# Reading the interface of a minibinder against a phage tail assembly protein

The target is a phage tail assembly protein from Alcaligenes, or possibly one domain of it. The site is mostly helical, with adjoining loops and a short piece of strand.

Target sequence: MKDETIQKQTPVTTQPGQVELDTPIKRGADVITHVQLRKPKSGELRGLNLANLANLDVSSLIKLIPRISQPALVEQEVANLDPADLTALGVEVATFLAPKKLQQDFQ

Starting binder, 79 residues: SSEIKAKHRDLWRRYLRLESAYANGEETEEIEEELIELFREVASAMREFRKSDDSGDEELEQEFLTIFKYAITYLLRLQ

A model of the two together, with the target as the first chain:
Amino acid sequence: MKDETIQKQTPVTTQPGQVELDTPIKRGADVITHVQLRKPKSGELRGLNLANLANLDVSSLIKLIPRISQPALVEQEVANLDPADLTALGVEVATFLAPKKLQQDFQ
Amino acid sequence: SSEIKAKHRDLWRRYLRLESAYANGEETEEIEEELIELFREVASAMREFRKSDDSGDEELEQEFLTIFKYAITYLLRLQ
């Protein structure tokens, strides 16, 4: 059941690639509570090592997450994340790197 | 919660079995399918763990991460 708007009132469930931050990011009056990641394109992985990303390497995540996040984060924001939030984002990154046969099962 | 800890215990046992199988040179289609299933289940369990009352347990988090990192690292090697 992925085609209906769950936005009406049910905020408790997150979508694939989405993380609800334990420690929201503040941008002046704005507050970022949810970060959506998308699958990186090959060019966006330039300078990054897949093994490091699979191991949730902090330096690699700080570089990659700004390229694939919505809202688009900056490196300083990623570097200042609560560690549990960074780990959660790293899990989603690594999941996107898994072979396609892992990613095709949506049922 | 006891549900998350039971899930962790099950996943840990399966991880150790796969690690032993691969150390013994077993690279069968059955073993690969078990690795794929382990990866899916540990990813799901970590998302549940994060929402659970246990989410502050750093040791439990690290044990889930050990399984997760093993699974994805090995799956990337099979490519």

The binder begins with its second and third helices against a largely nonpolar stretch of the target, including V91, A94, A98 and L102. Around it lie the target's acidic D22, D85 and E92, polar N55 and basic K101. Every structure and binding outcome here is computed, not measured.

Each trial makes replacements in the best design so far, and replaced residues always belong to the binder.

## Trial 1: T73N

Would you expect T73N to loosen the binder's modelled hold on the target?

Result: No, it is predicted to tighten it. On the third helix, T73 only grazes target A54 and N55, whereas asparagine forms a hydrogen bond with N55. Its amide probably reaches a partner that threonine's hydroxyl cannot. T73N is carried forward.

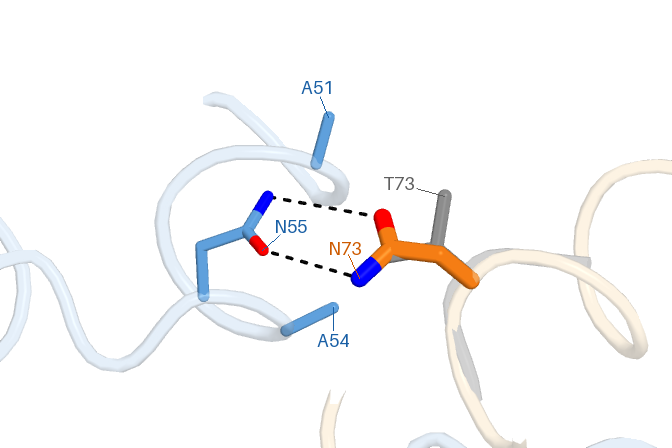
T73N near target A51, A54 and N55, with the old side chain gray, the new one orange and target residues blue. In every panel, a dashed line is a polar contact in that particular model; some don't hold up in repeat predictions, and the text doesn't count them.

## Trial 2: L75F

Does L75F help or harm predicted binding?

Result: It harms it greatly. Near the end of the third helix, leucine and phenylalanine both rest against target P99 and L102. Contacts elsewhere shift both ways without explaining the drop, though a rigid ring may fit this spot poorly. L75 stays.

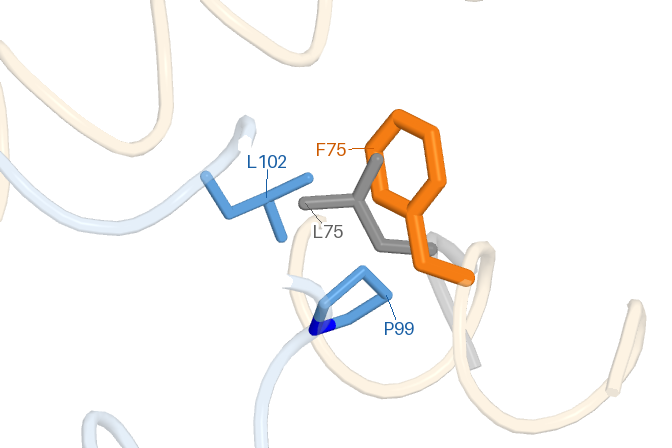
L75F beside target P99 and L102.

## Trial 3: F68L and L76K

What is the binding consequence of F68L with L76K?

Result: Greatly reduced predicted binding, with no reliable placement on the target. F68, midway along the third helix, had covered target L56, V91 and A94, while L76 skimmed A54, L97 and P99. A smaller side chain or a charge beside nonpolar residues could each be responsible. Neither is kept.

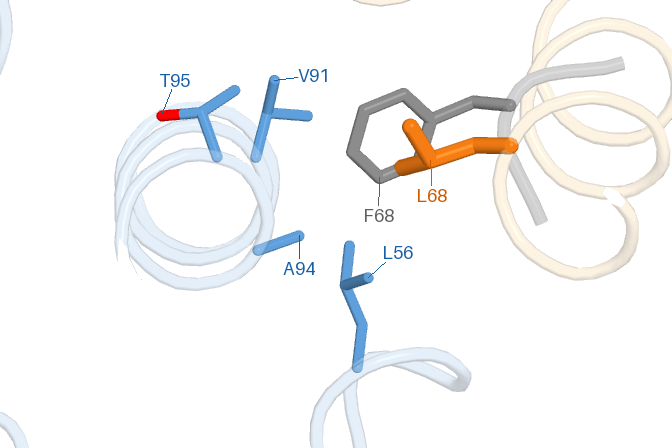
F68L with target L56, V91, A94 and T95.

## Trial 4: F68L and K69V

Does F68L with K69V damage modelled binding?

Result: It does, severely. Leucine at 68 keeps only target V91 of the ring's three partners, while valine at 69 still leans on target N55, as lysine does. Lost nonpolar coverage is a plausible cause, although K69V may contribute. Both are dropped.

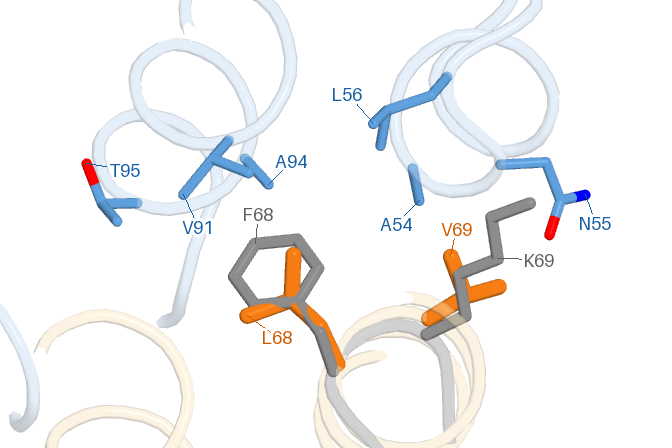
F68L and K69V among target A54, N55, L56, V91, A94 and T95.

## Trial 5: E61Q and L75W

Is the E61Q, L75W variant predicted to retain less affinity than the best design so far?

Result: Yes, it retains less. E61, early in the third helix, brushes target A84 and T87; glutamine brushes only T87. Tryptophan at 75 keeps the same target partners, P99 and L102. A ring again seems unhelpful here, but bulk alone is no explanation, since this variant suffers less than the one with the smaller phenylalanine. Neither is kept.

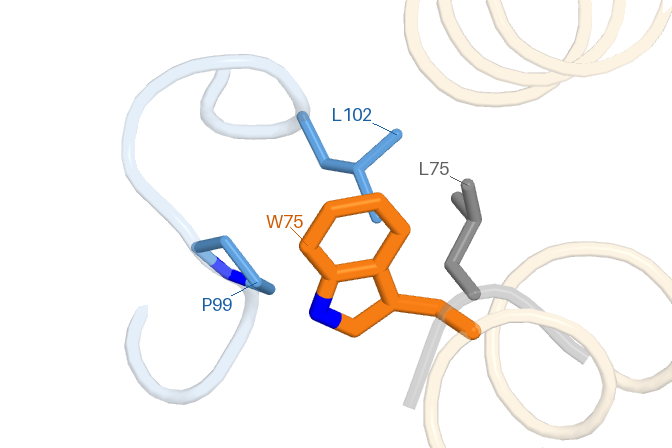
L75W beside target P99 and L102.

## Trial 6: M46F and N73W

How is the M46F, N73W variant expected to bind, compared with the best design so far?

Result: More weakly, by prediction. On the second helix, phenylalanine at 46 adds target A88 to methionine's contact with V91. Tryptophan at 73, however, gives up the hydrogen bond to target N55 and finds no lasting partner. That loss may outweigh the added packing. Both are dropped.

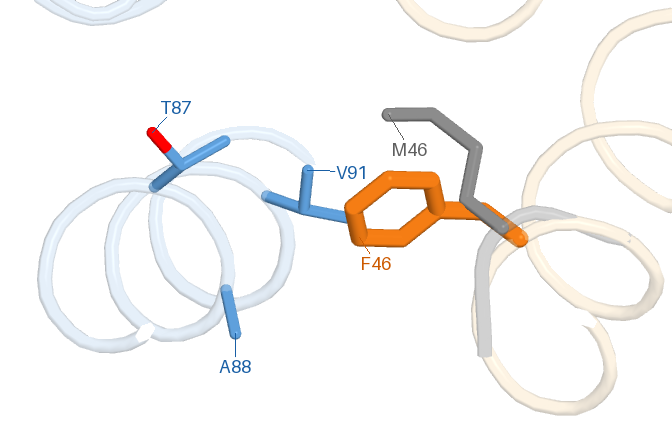
M46F near target T87, A88 and V91.

## Trial 7: L65I

Would you expect L65I to loosen the modelled hold?

Result: Yes, it is predicted to loosen. Both isomers sit on the third helix against target T87, while target L56 trades binder F68 for K69. Isoleucine branches closer to the backbone and may disturb the local fit, but the contacts give no clear cause. L65 stays.

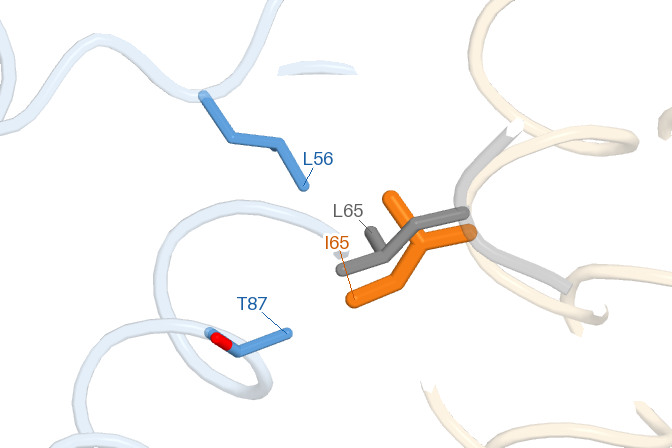
L65I near target L56 and T87.

## Trial 8: L60I

Is L60I a help or a harm to computed binding?

Result: A harm. Neither side chain at this third-helix position touches the target consistently, so any effect is presumably indirect, perhaps through the binder's own packing. Binder F68 loses target L56, but that alone does not establish a cause. L60 stays.

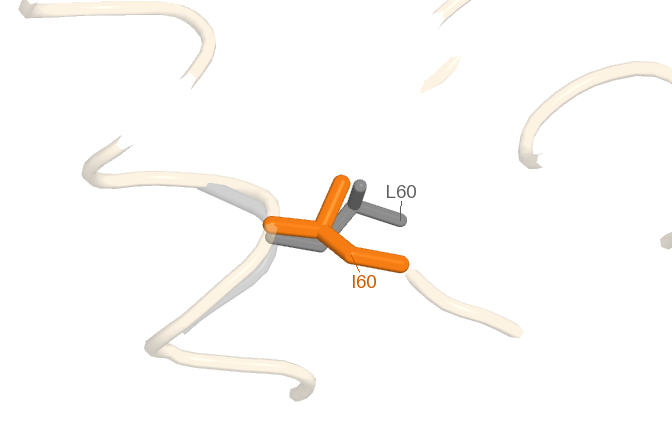
L60I, with no target residue close enough to be drawn.

## Trial 9: I31S, I36E and I72L

What do I31S, I36E and I72L together mean for binding?

Result: Enhanced predicted binding. On the second helix, position 31 stays clear of the target, while glutamate at 36 keeps isoleucine's contact with target L102 and adds packing and a salt bridge with K101. On the third, leucine at 72 adds target A94 to A54 and A98.

Charge pairing and fuller coverage of the small alanines could both help, though their shares cannot be separated. Binder F68 loses target L56 here too, so that contact appears dispensable. All three replacements are carried forward.

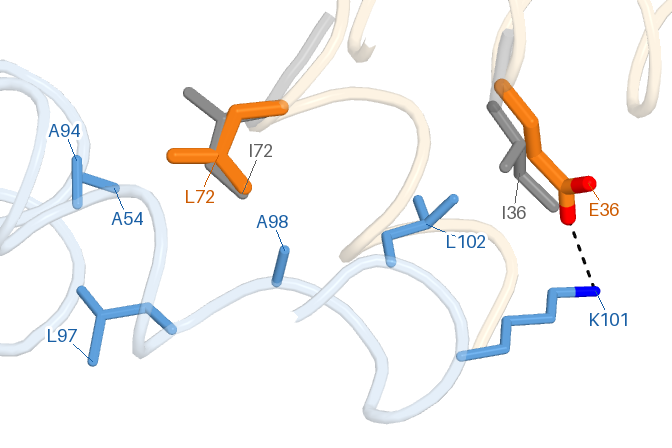
I72L and I36E with target A54, A94, L97, A98, K101 and L102.

## Trial 10: F39A and K69P

Do F39A and K69P damage predicted binding?

Result: They do, badly, and no trustworthy complex emerges. F39, on the second helix, had spanned target T95, A98 and L102. K69 had touched target N55 and L56 and hydrogen-bonded to the N55 backbone. Alanine removes a broad nonpolar surface and proline tends to break helices, so either could be responsible. Neither is kept.

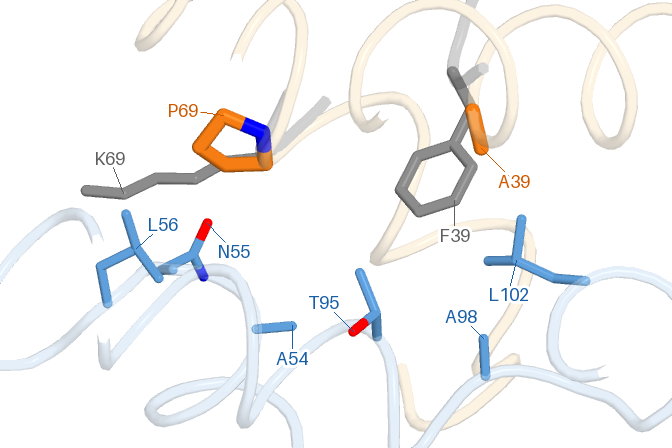
K69P and F39A with target A54, N55, L56, T95, A98 and L102.

## Trial 11: R40V and L75I

Does the R40V, L75I variant retain less predicted affinity than the best design so far?

Result: No, it holds more. Valine at 40, on the second helix, keeps arginine's contact with target L102 while removing a positive charge near target K101. Isoleucine at 75 meets target P99 and L102, where leucine by now reaches only P99.

The third helix also seems to resettle: binder L76 gains target L97, L78 gains A51, L65 swaps T87 for L56, and Q79 leaves P99. A snugger nonpolar fit around target L102 may underlie the gain, though neither replacement is tested alone. Both are carried forward.

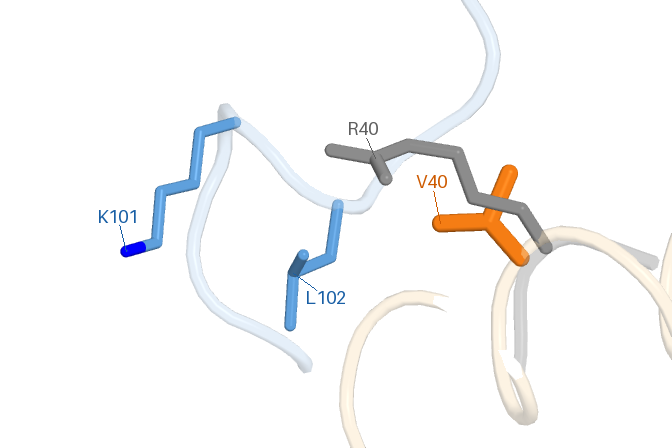
R40V beside target K101 and L102.

## Trial 12: R50S and K69S

How does the R50S, K69S variant bind in the model, relative to the best design so far?

Result: It is predicted to bind far more weakly. From the second helix, R50 forms salt bridges with target D22 and D85, hydrogen-bonds to the backbone of E20 and A84, and lies against A88. Serine merely grazes D22. At 69, serine loses the bond to the target's N55 backbone. Both serines look too short for these jobs, and both are dropped.

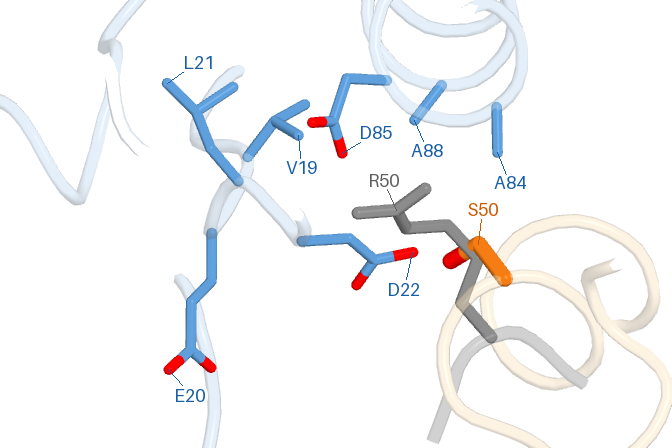
R50S with target V19, E20, L21, D22, A84, D85 and A88.

## Trial 13: F68Y

Would you expect F68Y to loosen the computed hold?

Result: Yes, it is predicted to loosen greatly. Tyrosine keeps target V91 and A94 and adds hydrogen bonds to T95 and to the backbone of V91 and T95. Meanwhile binder K69 loses its bond to the target's N55 backbone. Fitting a hydroxyl into this largely nonpolar spot may cost more than its bonds repay. F68 stays.

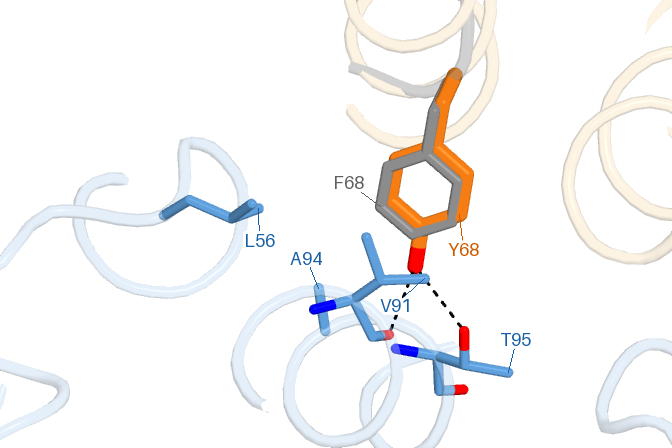
F68Y among target L56, V91, A94 and T95.

## Trial 14: F39L, R47F and L76R

Do F39L, R47F and L76R help or harm modelled binding?

Result: They harm it greatly, leaving the binder's position uncertain. R47, on the second helix, had a salt bridge with target E92 and a hydrogen bond to Q104, neither of which phenylalanine can make. The variant also shrinks F39 and puts a charge where L76 met target L97. Any of these might matter, and none is kept.

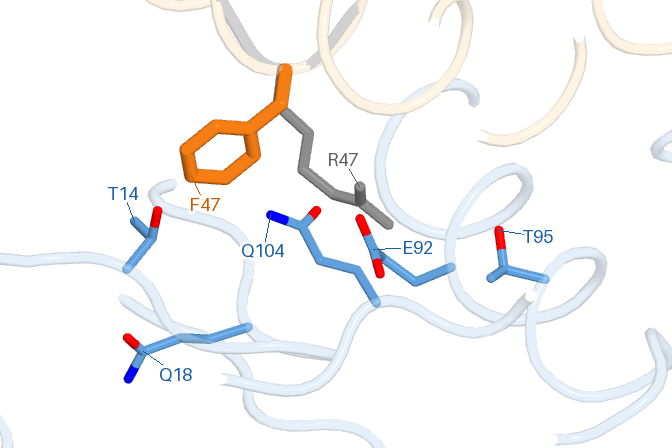
R47F, with the variant laid onto the earlier design's pose, near target T14, Q18, E92, T95 and Q104.

## Trial 15: K69S, L72V and L78M

What is the consequence for binding of K69S, L72V and L78M?

Result: Sharply reduced predicted binding. Serine at 69 again loses the bond to the target's N55 backbone. Valine at 72 keeps target A54 and A94 but falls short of A98, and methionine at 78, in the binder's tail, lets go of target A51. These losses probably outweigh small packing gains nearby. All three are dropped.

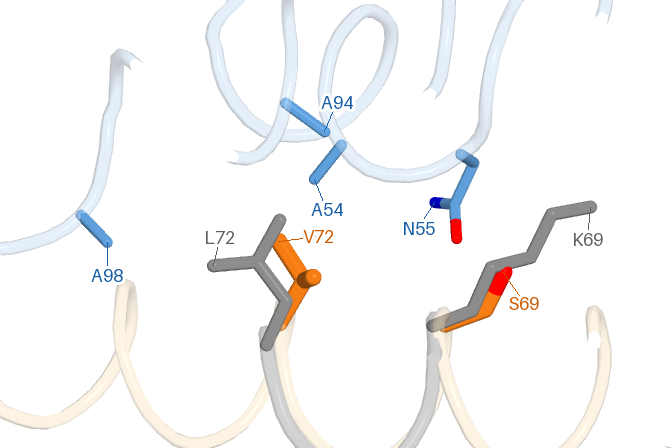
L72V and K69S with target A54, N55, A94 and A98.

## Trial 16: F68R and L72I

Is the pair F68R and L72I damaging to computed binding?

Result: It is, severely, and the binder finds no dependable placement. Isoleucine at 72 was tolerated in earlier designs, so suspicion falls on arginine, which brings a charge to where F68 covered target V91 and A94. The pair cannot prove this. Neither is kept.

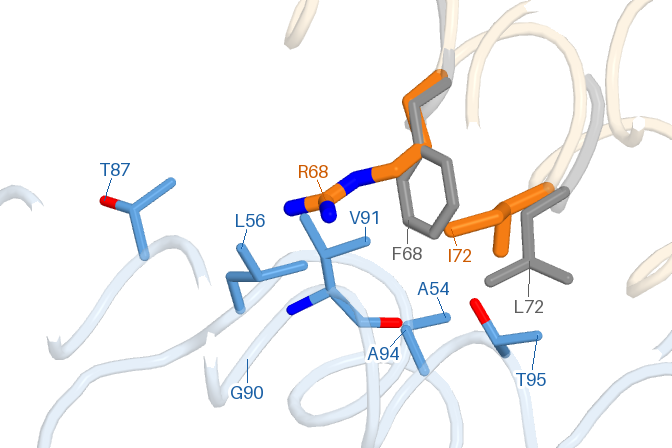
L72I and F68R, with the variant laid onto the earlier design's pose, near target A54, L56, T87, G90, V91, A94 and T95.

## Trial 17: L72N

Is the L72N variant expected to retain less affinity than the best design so far?

Result: Yes, its predicted affinity is lower. Asparagine still touches target A54 and hydrogen-bonds to its backbone, but abandons A94 and A98. An amide appears to be a poor substitute for leucine among these methyl groups. L72 stays.

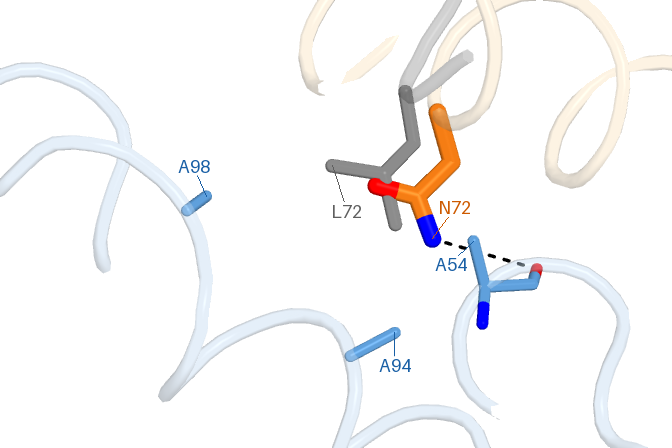
L72N among target A54, A94 and A98.

## Trial 18: F39M, F68I and L76A

How does the F39M, F68I, L76A variant compare in binding with the best design so far?

Result: It is predicted to bind far more weakly, with no credible arrangement on the target. The new side chains are all nonpolar, but both rings over the target's V91–L102 stretch are gone, and alanine is much shorter than the leucine that met target L97. Shape and size probably matter as well as greasiness. None is kept.

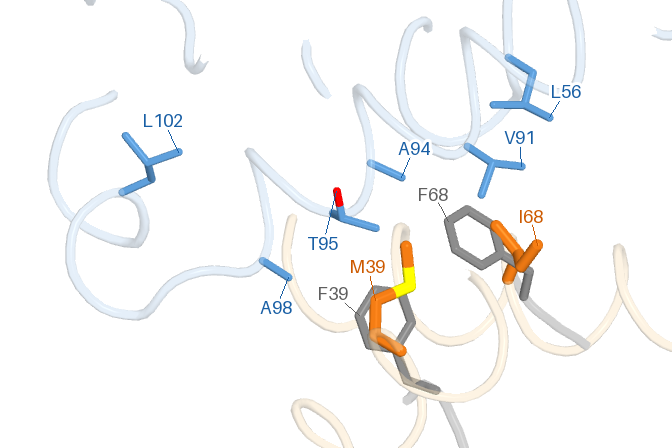
F39M and F68I with target L56, V91, A94, T95, A98 and L102.

## Trial 19: N73Y and L76F

Would you expect N73Y with L76F to loosen the modelled hold?

Result: Yes, it is predicted to loosen greatly. Phenylalanine at 76 adds target A54 to L97, but tyrosine at 73 forfeits the hydrogen bond to target N55, and binder L78 leaves target A51. As with tryptophan at 73, extra packing elsewhere seems not to repay the lost bond. Both are dropped.

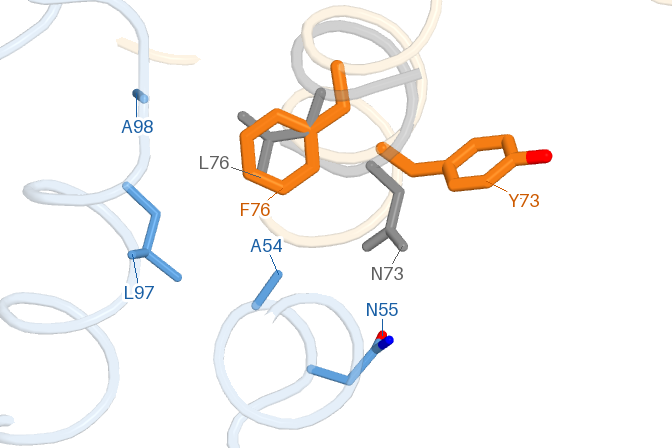
L76F and N73Y with target A54, N55, L97 and A98.

## What this target wants from a binder

The best design overall comes from trial 11 and carries I31S, I36E, R40V, I72L, T73N and L75I. It is predicted to bind far better than the start, with a confidently modelled interface.

Final sequence: SSEIKAKHRDLWRRYLRLESAYANGEETEESEEELEELFVEVASAMREFRKSDDSGDEELEQEFLTIFKYALNYILRLQ

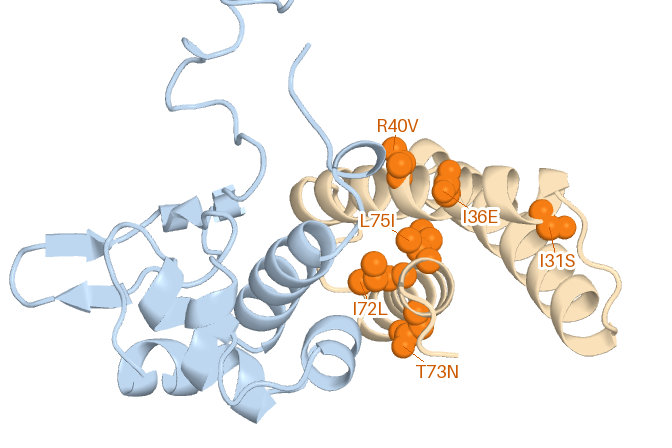
The whole final complex, with the target pale blue, the binder pale orange and side chains that differ from the start as orange spheres.

The predictions favor a nonpolar center: binder F39 over target T95, A98 and L102, F68 over V91 and A94, and L72 across the three alanines. Binder V40 and I75 flank target L102, with M46, L65, L76 and L78 extending the packing.

Around that center, they favor polar side chains that reach specific partners: binder R50 for target D22 and D85, R47 for E92 and Q104, E36 for K101, and K69 and N73 for N55. Many of these preferences rest on combined replacements; single replacements most directly support L60, L65, F68, L72 and N73.

The predictions argue against rings at 73 or 75, polar groups at 68 or 72, and shortening F39, R50, F68 or K69. An added hydrogen bond looks worthwhile at the polar edge of this site, but not in its nonpolar center.